Mutating a minibinder against a DUF393 protein

The starting design is a 67-residue minibinder whose three helices lie against a largely helical, hydrophobic face of its target, a DUF393 domain-containing protein from Rhodospirillales. Every structure and outcome here is a computational prediction, and none comes from an assay.

The target sequence is: MPEQADRLTVFFDGQCPLCKREISFYQRCRGGDQIAWVDVADWHAHRQVAGLTKQAALARFHVRTTDGKLYNGGQAFAQLWMALPAFRPLGLLGKISAIAWLLDKAYDRFLVLRPVIQRFFR

The starting binder is: DPDPDEHFGPFMLLVMVELAANFGVSKKTKKKMLKELKKKIKEAEKNGYKIAAAILKKMYSKLKAAN

Predicted structure:
Amino acid sequence: MPEQADRLTVFFDGQCPLCKREISFYQRCRGGDQIAWVDVADWHAHRQVAGLTKQAALARFHVRTTDGKLYNGGQAFAQLWMALPAFRPLGLLGKISAIAWLLDKAYDRFLVLRPVIQRFFR
Amino acid sequence: DPDPDEHFGPFMLLVMVELAANFGVSKKTKKKMLKELKKKIKEAEKNGYKIAAAILKKMYSKLKAAN
């Protein structure tokens, strides 16, 4: 029984200019071709993948690892960075609980400021 | 052909580094984080990961300056 080896899956919002820019940068990094990049803005309104709804994926950055675990926020970024050789040291830092906490808090603040930041970027 | 935005690196990550510096952590936690950052900077430089090293150095500088 062949079972396709899952790749790390990154769920991103392609309609968010800041998010799209960030993801585009990572897509060009070494290792980016080994990642399944999923633009959730293309999903139909009620679509979900393995329990991840469009609404949830638009609300926060999500990454699913090959063992099927779903991460969000700062932990999701840490998983992405670990998959990119150039960013692996940063990803490994994100596994330390104090740094993971700080990354999540910084991400939460970014989300609050995102509408304002986008206004100044137009 | 390089994307002009590639020049700035991962923008969201850099903003998150700035925002993270504004959170209060204990002096003990700050010292531990600075030590781990120093280790990862050396690792990134040793392996030639210039972008990661630059981001980690920025994280170090911001955290060290935060009081």
């Amino acid at each position: 029984m062949p079972e396709q080896a899952d790749r790390l899956t990154v769920f991103f919002d392609g309609q968010c200019p800041l998010c799209k820019r960030e993801i585009s940068f990572y897509q060009r990094c070494r290792g980016g071709d080994q990642i399944a990049w999923v633009d959730v803005a293309d999903w139909h309104a009620h679509r979900q993948v393995a329990g991840l709804t469009k609404q949830a994926a638009l609300a926060r950055f999500h990454v699913r690892t090959t063992d099927g675990k779903l991460y969000n926020g700062g932990q999701a970024f840490a998983q992405l960075w670990m998959a990119l050789p150039a960013f692996r040291p940063l990803g490994l830092l994100g596994k330390i609980s104090a740094i993971a906490w700080l990354l999540d808090k910084a991400y939460d603040r970014f989300l609050v400021l995102r509408p304002v930041i986008q206004r100044f970027f137009r | 052909d390089p994307d002009p935005d590639e020049h700035f690196g991962p923008f969201m990550l850099l903003v998150m580094v700035e925002l993270a510096a504004n959170f209060g952590v204990s002096k003990k936690t700050k010292k531990k984080m600075l030590k781990e950052l120093k280790k990862k900077i050396k690792e990134a430089e040793k392996n030639g990961y210039k972008i990661a090293a630059a981001i980690l150095k920025k994280m170090y500088s911001k955290l060290k300056a935060a009081n």

In the binder's first helix, Phe11, Met12, Leu13, Val15, Met16 and Leu19 meet a surface that includes the target's Leu18, Phe77, Trp81 and Phe110, while the backbone of binder residues 11 to 13 hydrogen bonds to target Glu22. The second helix runs along the target from Pro89 to Leu102, and the third rests on target Phe87 and Leu90. In the binder's opening loop, Glu6 forms a salt bridge with target Arg28. Each step applies mutations chosen by a script to the best design so far, called the template.

Step 1 combines P10N, M12W, A20V and I51W, and is computed to be strongly unfavorable. In the template, Pro10, just ahead of the first helix, sits against target Phe25, Tyr26 and Phe87, and Met12 reaches target Phe77 and Phe110. Binder Ala20 meets target Leu102, and binder Ile51 meets target Phe25 and Phe87. The variant cannot be placed reliably on the target. Crowding by the tryptophans is plausible, but no one mutation can be blamed.

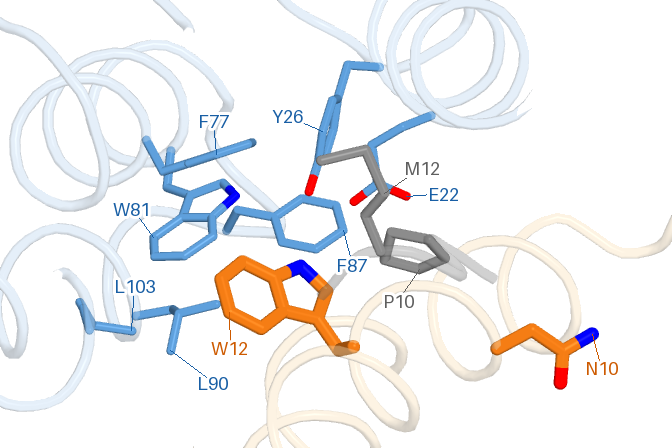
M12W and P10N are overlaid on the template's pose near target Glu22, Tyr26, Phe77, Trp81 and Phe87, with old side chains gray, new ones orange and target residues blue. These views use one predicted model apiece and draw its polar contacts as dashes; only those that persist from model to model count as bonds in the text.

Step 2, E43Y in the second helix, is computed to be favorable. The glutamate only grazes target Pro89, whereas the tyrosine lies against both Pro89 and Leu92. An aromatic ring probably covers this nonpolar patch better than a carboxylate, which prefers water. Elsewhere, the binder's opening loop gains contacts, including a hydrogen bond from Asp1 to the backbone of target Arg30, while a few others lapse, such as binder Met16 with target Ala106. Tyr43 joins the template.

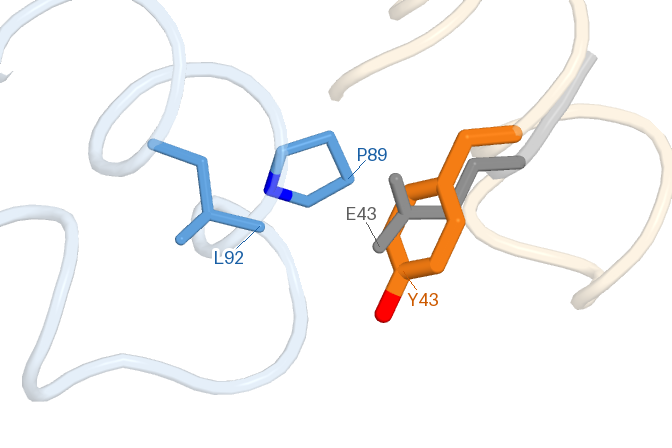
E43Y is shown with target Pro89 and Leu92.

In step 3, M33R is computed to be strongly unfavorable. Met33, in the binder's second helix, nestles against target Ala98, Ile99 and Leu102, and with arginine there no dependable binding arrangement emerges. Both side chains are long and flexible, so the likely problem is a charge placed among hydrocarbon groups that cannot compensate for it.

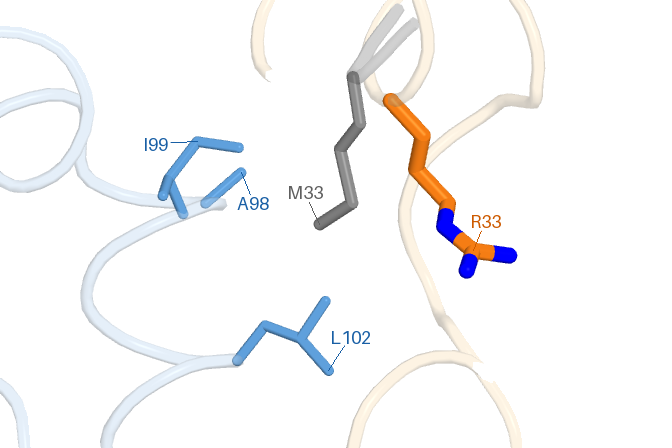
M33R is overlaid on the template's pose beside target Ala98, Ile99 and Leu102.

Step 4 brings P2S, F8Y, L37V and I55L, with a computed effect that is very unfavorable. In the template's opening loop, Pro2 touches target Phe25, Arg28 and Cys29, and Phe8 brushes target Arg21. From the second and third helices, Leu37 meets target Leu93 and Ile55 meets target Phe87 and Leu90. The variant's position on the target is too uncertain to show which change matters.

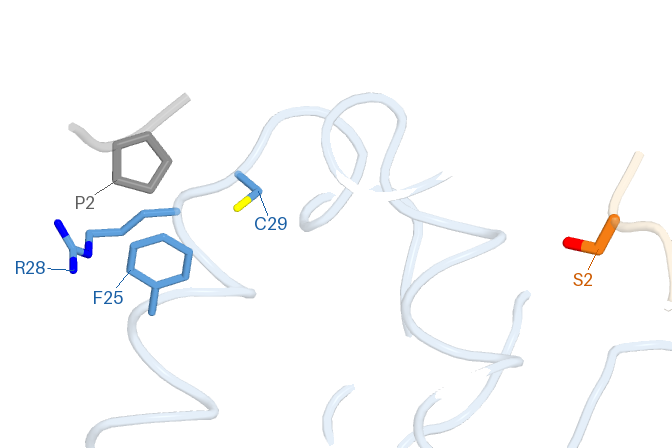
P2S is overlaid on the template's pose with target Phe25, Arg28 and Cys29.

Together, M12L, E36D, A44S and A52V in step 5 are computed to be highly unfavorable. The binder sits differently. Its Leu12 keeps the backbone hydrogen bond to target Glu22 but faces target Phe25, Tyr26, Trp81 and Phe87, leaving the methionine's old partners. Binder Asp36 and Ser44 lose the contacts their predecessors make with target Ile96 and Pro89, and binder position 52 moves from target Pro89 to Phe121. New hydrophobic contacts evidently need not make up for those they replace.

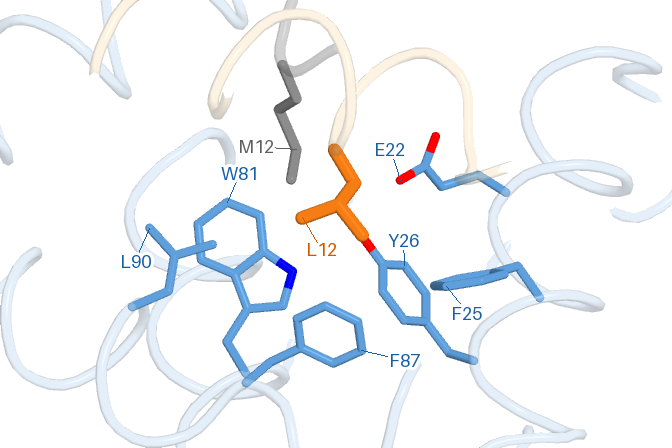
M12L appears with target Glu22, Phe25, Tyr26, Trp81, Phe87 and Leu90, with the template overlaid on the variant's pose.

Step 6 makes F8W in the opening loop, which is computed to be unfavorable. The phenylalanine has only a glancing contact with target Arg21, and the larger tryptophan finds no consistent partner. So small a change in contacts does not explain the result.

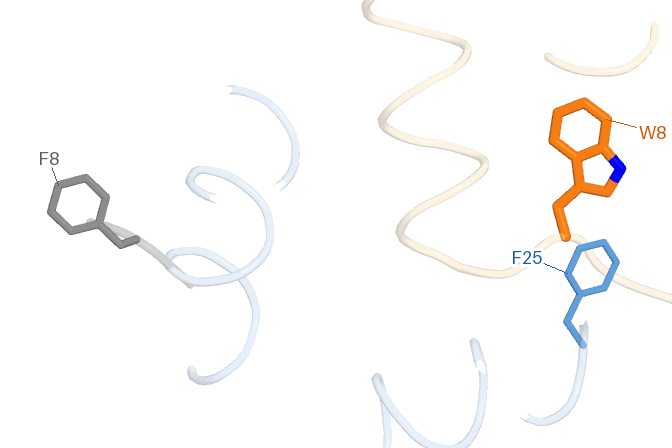
F8W appears near target Phe25, with the template overlaid on the variant's pose.

For step 7, Y49E, the computed result is strongly unfavorable. Tyr49, in the loop between the binder's second and third helices, covers target Pro85, Ala86 and Pro89. Glutamate gives up that patch and merely skims target Arg119, while binder Met12 and Ile55 lose touch with target Leu18 and Leu90, respectively. The prolines and alanine probably need a nonpolar surface against them.

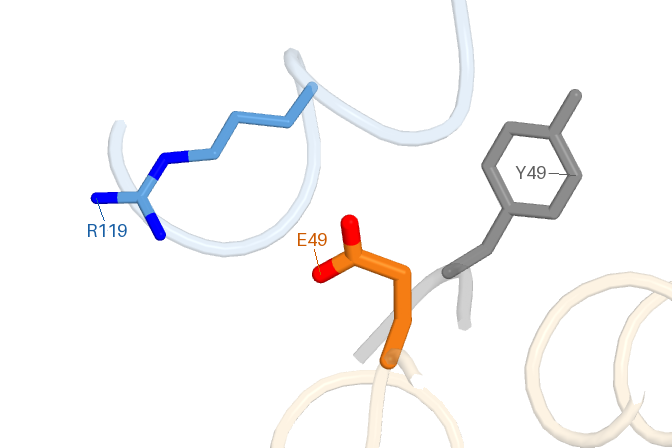
Y49E appears near target Arg119, with the template overlaid on the variant's pose.

Step 8 introduces M12R, V15I, M33Q and A52G, a set computed to be very unfavorable. No reliable placement is found. Both binder methionines occupy hydrophobic sites, Met12 by target Phe77 and Phe110 and Met33 by target Ile99 and Leu102, so their charged or polar replacements are natural suspects. Glycine also removes the methyl group that touches target Pro89 and may loosen the third helix. These effects cannot be separated here.

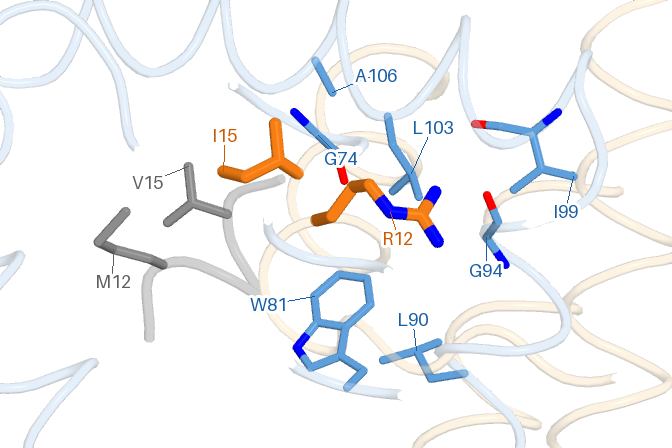
M12R and V15I are overlaid on the template's pose among target residues including Trp81, Leu90, Ile99, Leu103 and Ala106.

Step 9 takes V15I alone, and it is computed to be neutral. On the first helix, isoleucine keeps valine's contact with target Phe110 and extends to Ile117. However, binder Phe11 loses that same Ile117, and binder Leu13 loses target Phe87, which looks like an even trade. V15I by itself therefore does not account for step 8. The template keeps Val15.

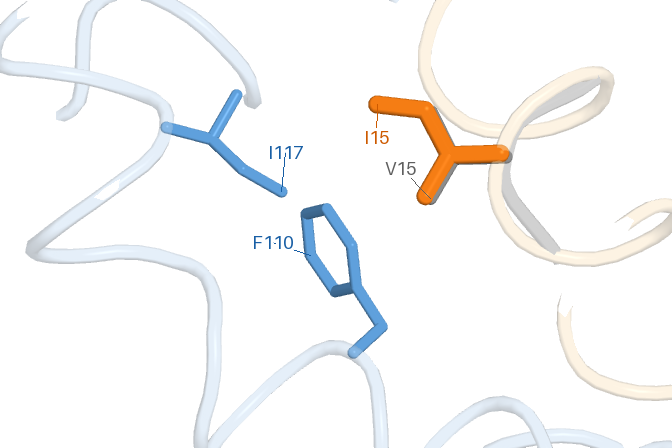
V15I is shown with target Phe110 and Ile117.

E36K, in step 10, is computed to be strongly unfavorable. Glu36 on the binder's second helix leans against target Ile96, whereas lysine holds no lasting contact and the binder changes position. A contact with isoleucine does not explain a preference for glutamate. One possibility is that the negative charge helps steady a helix already rich in lysines.

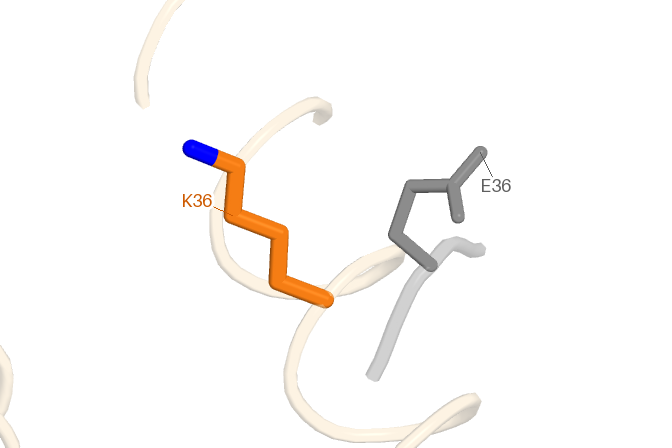
E36K is shown with the template overlaid on the variant's pose and no target residue near enough to draw.

Step 11 is L19M in the first helix, and its computed effect is unfavorable. Either side chain touches target Ala106, Arg109, Phe110 and Leu113, though the distant hydrogen bond from binder Asp1 to target Arg30 disappears. The local contacts offer no clear explanation. Branched leucine may simply fill the site better than the more flexible methionine.

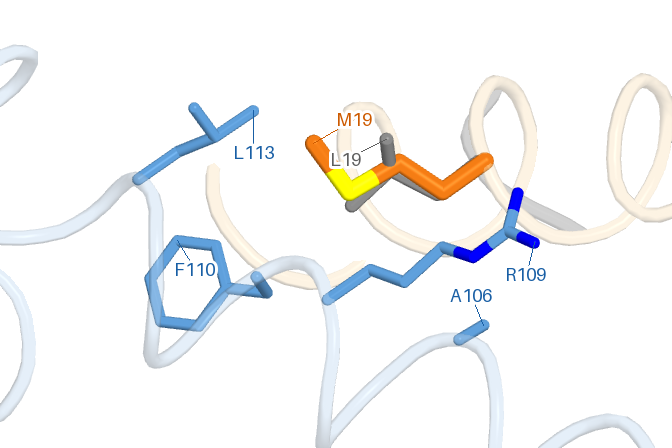
L19M is shown with target Ala106, Arg109, Phe110 and Leu113.

With Y49K, step 12 is computed to be highly unfavorable. The loop's contacts with target Pro85, Ala86 and Pro89 vanish, lysine finds no stable substitute, and the binder shifts. Since both charges fare badly at this position, the loss of nonpolar cover is a likelier cause than the sign of the charge.

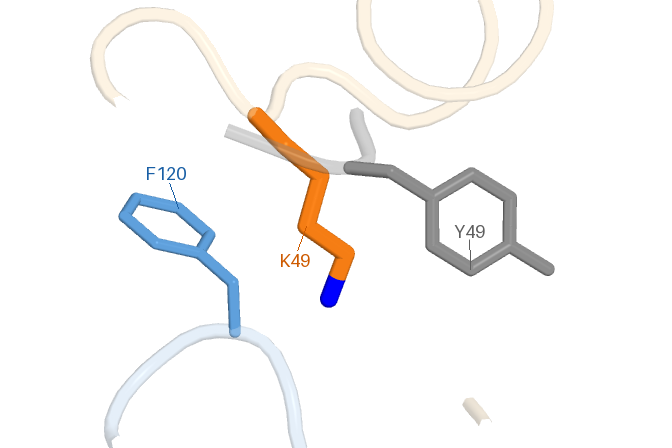
Y49K appears near target Phe120, with the template overlaid on the variant's pose.

Step 13 makes F23I, just past the first helix, and is computed to be favorable. Phenylalanine touches target Trp101, Leu102, Lys105 and Arg109, and isoleucine keeps these except for Arg109, which it exchanges for Ala106. Binder Met16 also regains target Ala106, although binder Tyr43 loses target Leu92. The smaller, branched side chain may let this region settle more snugly against the target helix. The template now carries Ile23 and Tyr43.

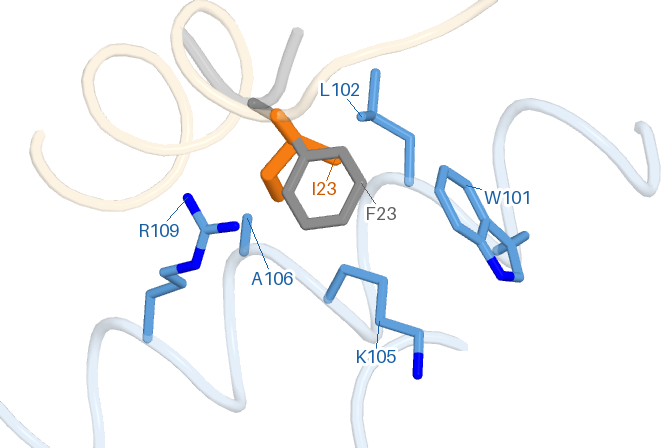
F23I is shown with target Trp101, Leu102, Lys105, Ala106 and Arg109.

In step 14, the combination of F11Y, M33Y, K40R and I55V is computed to be strongly unfavorable. Binder Tyr33 keeps the methionine's partners and adds a hydrogen bond to the backbone of target Ala98. The other sites all shed hydrophobic contacts: position 11 loses target Ile117, position 40 loses target Leu92, and position 55 loses target Phe87. Thinner packing may outweigh the new hydrogen bond, though each mutation's share is unknown.

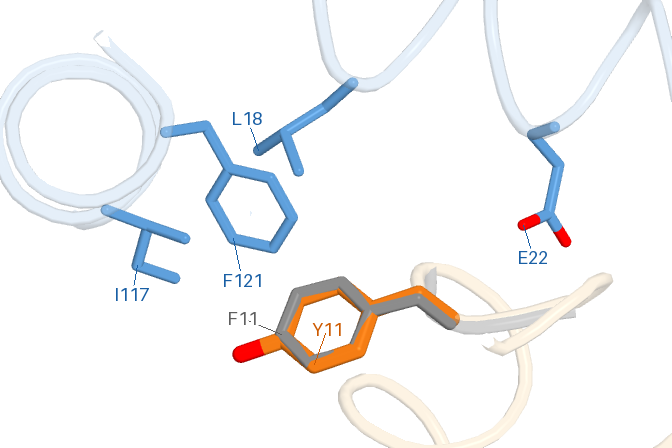
F11Y is shown with target Leu18, Glu22, Ile117 and Phe121.

Step 15 groups E6R, F11Y, V25I and E36G, and the computed outcome is very unfavorable. The variant has no trustworthy placement, so only the old contacts offer clues. E6R puts a positive charge where the binder had a salt bridge to target Arg28, and E36G removes the side chain resting on target Ile96. V25I enlarges a loop residue beside target Trp101, and F11Y adds a hydroxyl in nonpolar surroundings. Any of them could contribute.

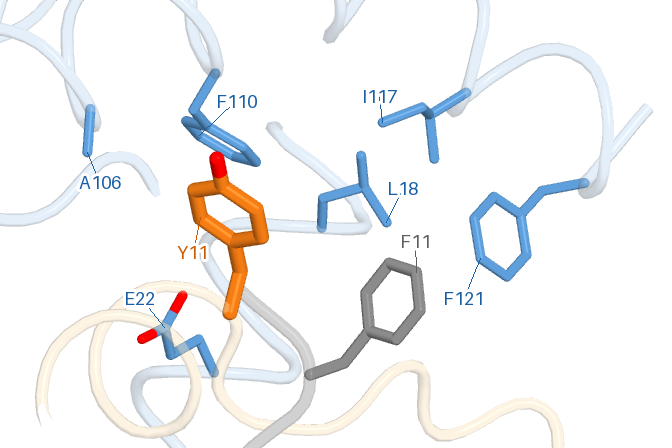
F11Y is shown among target Leu18, Glu22, Ala106, Phe110, Ile117 and Phe121.

K40M, in step 16, is computed to make essentially no difference. Lys40 on the binder's second helix already lies against target Leu92 and Leu93, presumably through its hydrocarbon stem. Methionine keeps both and adds target Pro89, but binder Ile23 loses target Ala106, which may offset the gain. The template is unchanged.

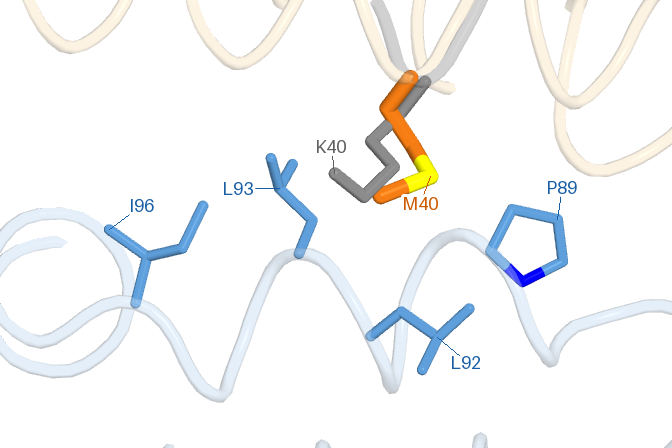
K40M is shown with target Pro89, Leu92, Leu93 and Ile96.

Step 17 combines M33I, L37I, K40M and Y49L, and is computed to be favorable. Binder Ile33 holds target Ala98 and Ile99 but releases Leu102, Ile37 stays on target Leu93, and Met40 again adds target Pro89. In the loop, Leu49 keeps target Ala86 and Pro89 while giving up Pro85. Unlike the charged residues tried at positions 33 and 49, these replacements are all hydrophobic. The gain may reflect a better joint fit, since the contacts do not broaden overall, and no single mutation can be credited. All four enter the template.

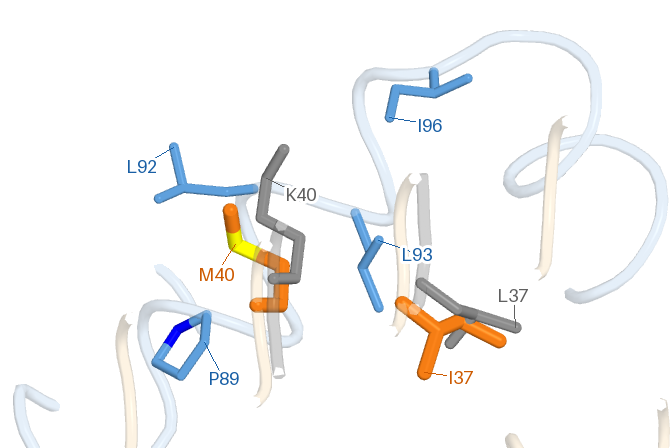
K40M and L37I are shown with target Pro89, Leu92, Leu93 and Ile96.

Step 18 tests F11Y by itself, which is computed to be unfavorable. At the start of the binder's first helix, Phe11 sits against target Leu18, Ile117 and Phe121, with its backbone hydrogen bonded to target Glu22. Tyrosine retains only faint contact with Glu22 and Ile117, perhaps because its hydroxyl is hard to accommodate in this hydrophobic site. It may thus have contributed to the results of steps 14 and 15.

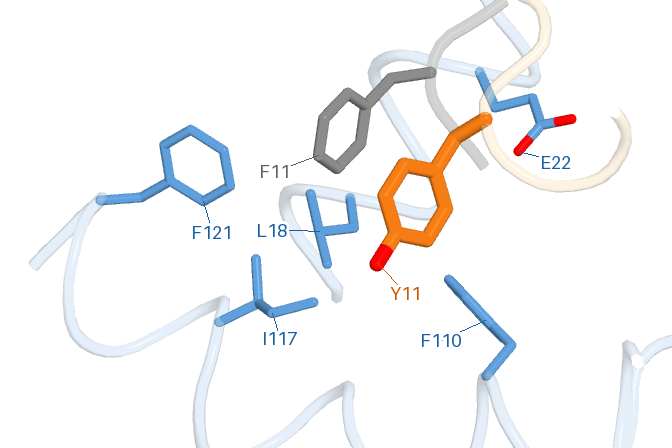
F11Y is shown beside target Leu18, Glu22, Phe110, Ile117 and Phe121.

In step 19, I51W in the third helix is computed to be strongly unfavorable. Isoleucine rests on target Phe87, whereas tryptophan hardly touches it, and binder Met16 loses target Ala106. The bulky ring probably cannot fit where the compact side chain does, which could also be part of the trouble in step 1.

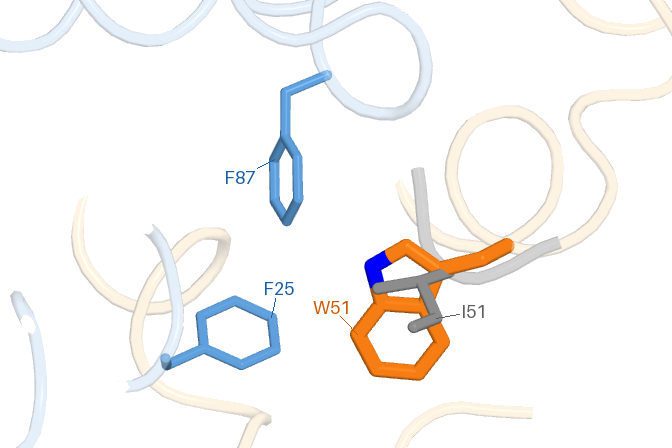
I51W is shown with target Phe25 and Phe87.

The best design is the template from step 17, which carries F23I, M33I, L37I, K40M, E43Y and Y49L. Its computed binding is far more favorable than the starting design's, and its interface is predicted with confidence.

Its sequence is: DPDPDEHFGPFMLLVMVELAANIGVSKKTKKKILKEIKKMIKYAEKNGLKIAAAILKKMYSKLKAAN

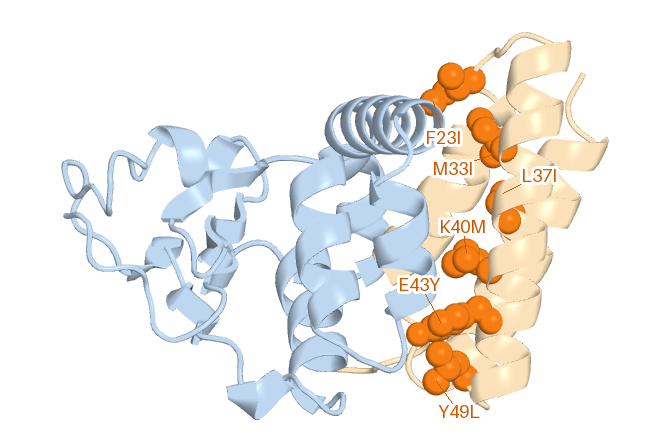
The whole final complex is shown with the target pale blue, the binder pale orange and the side chains that differ from the start as orange spheres.

The predictions favor a binder with a closely fitted hydrophobic face. Its first helix keeps Phe11, Met12, Leu13, Val15, Met16 and Leu19 against the target surface around Leu18, Phe77, Trp81 and Phe110, and offers its backbone to target Glu22. Binder Glu6 retains the salt bridge to target Arg28, though its value is never tested alone. At binder position 23, isoleucine is preferred to phenylalanine beside target Leu102 and Ala106, and at 43, tyrosine is preferred to glutamate over target Pro89. Binder Ile33, Ile37, Met40 and Leu49 are favored as a group along the target stretch from Ala86 to Ile99, with Glu36 kept by target Ile96 and compact Ile51 on target Phe87.

The predictions disfavor arginine at binder position 33, either charge at 49 and a charge reversal at 36. They also count against tyrosine at 11, methionine at 19 and tryptophan at 8 or 51. Even on this oily surface, predicted binding appears to depend on the shape of each side chain as well as on how hydrophobic it is.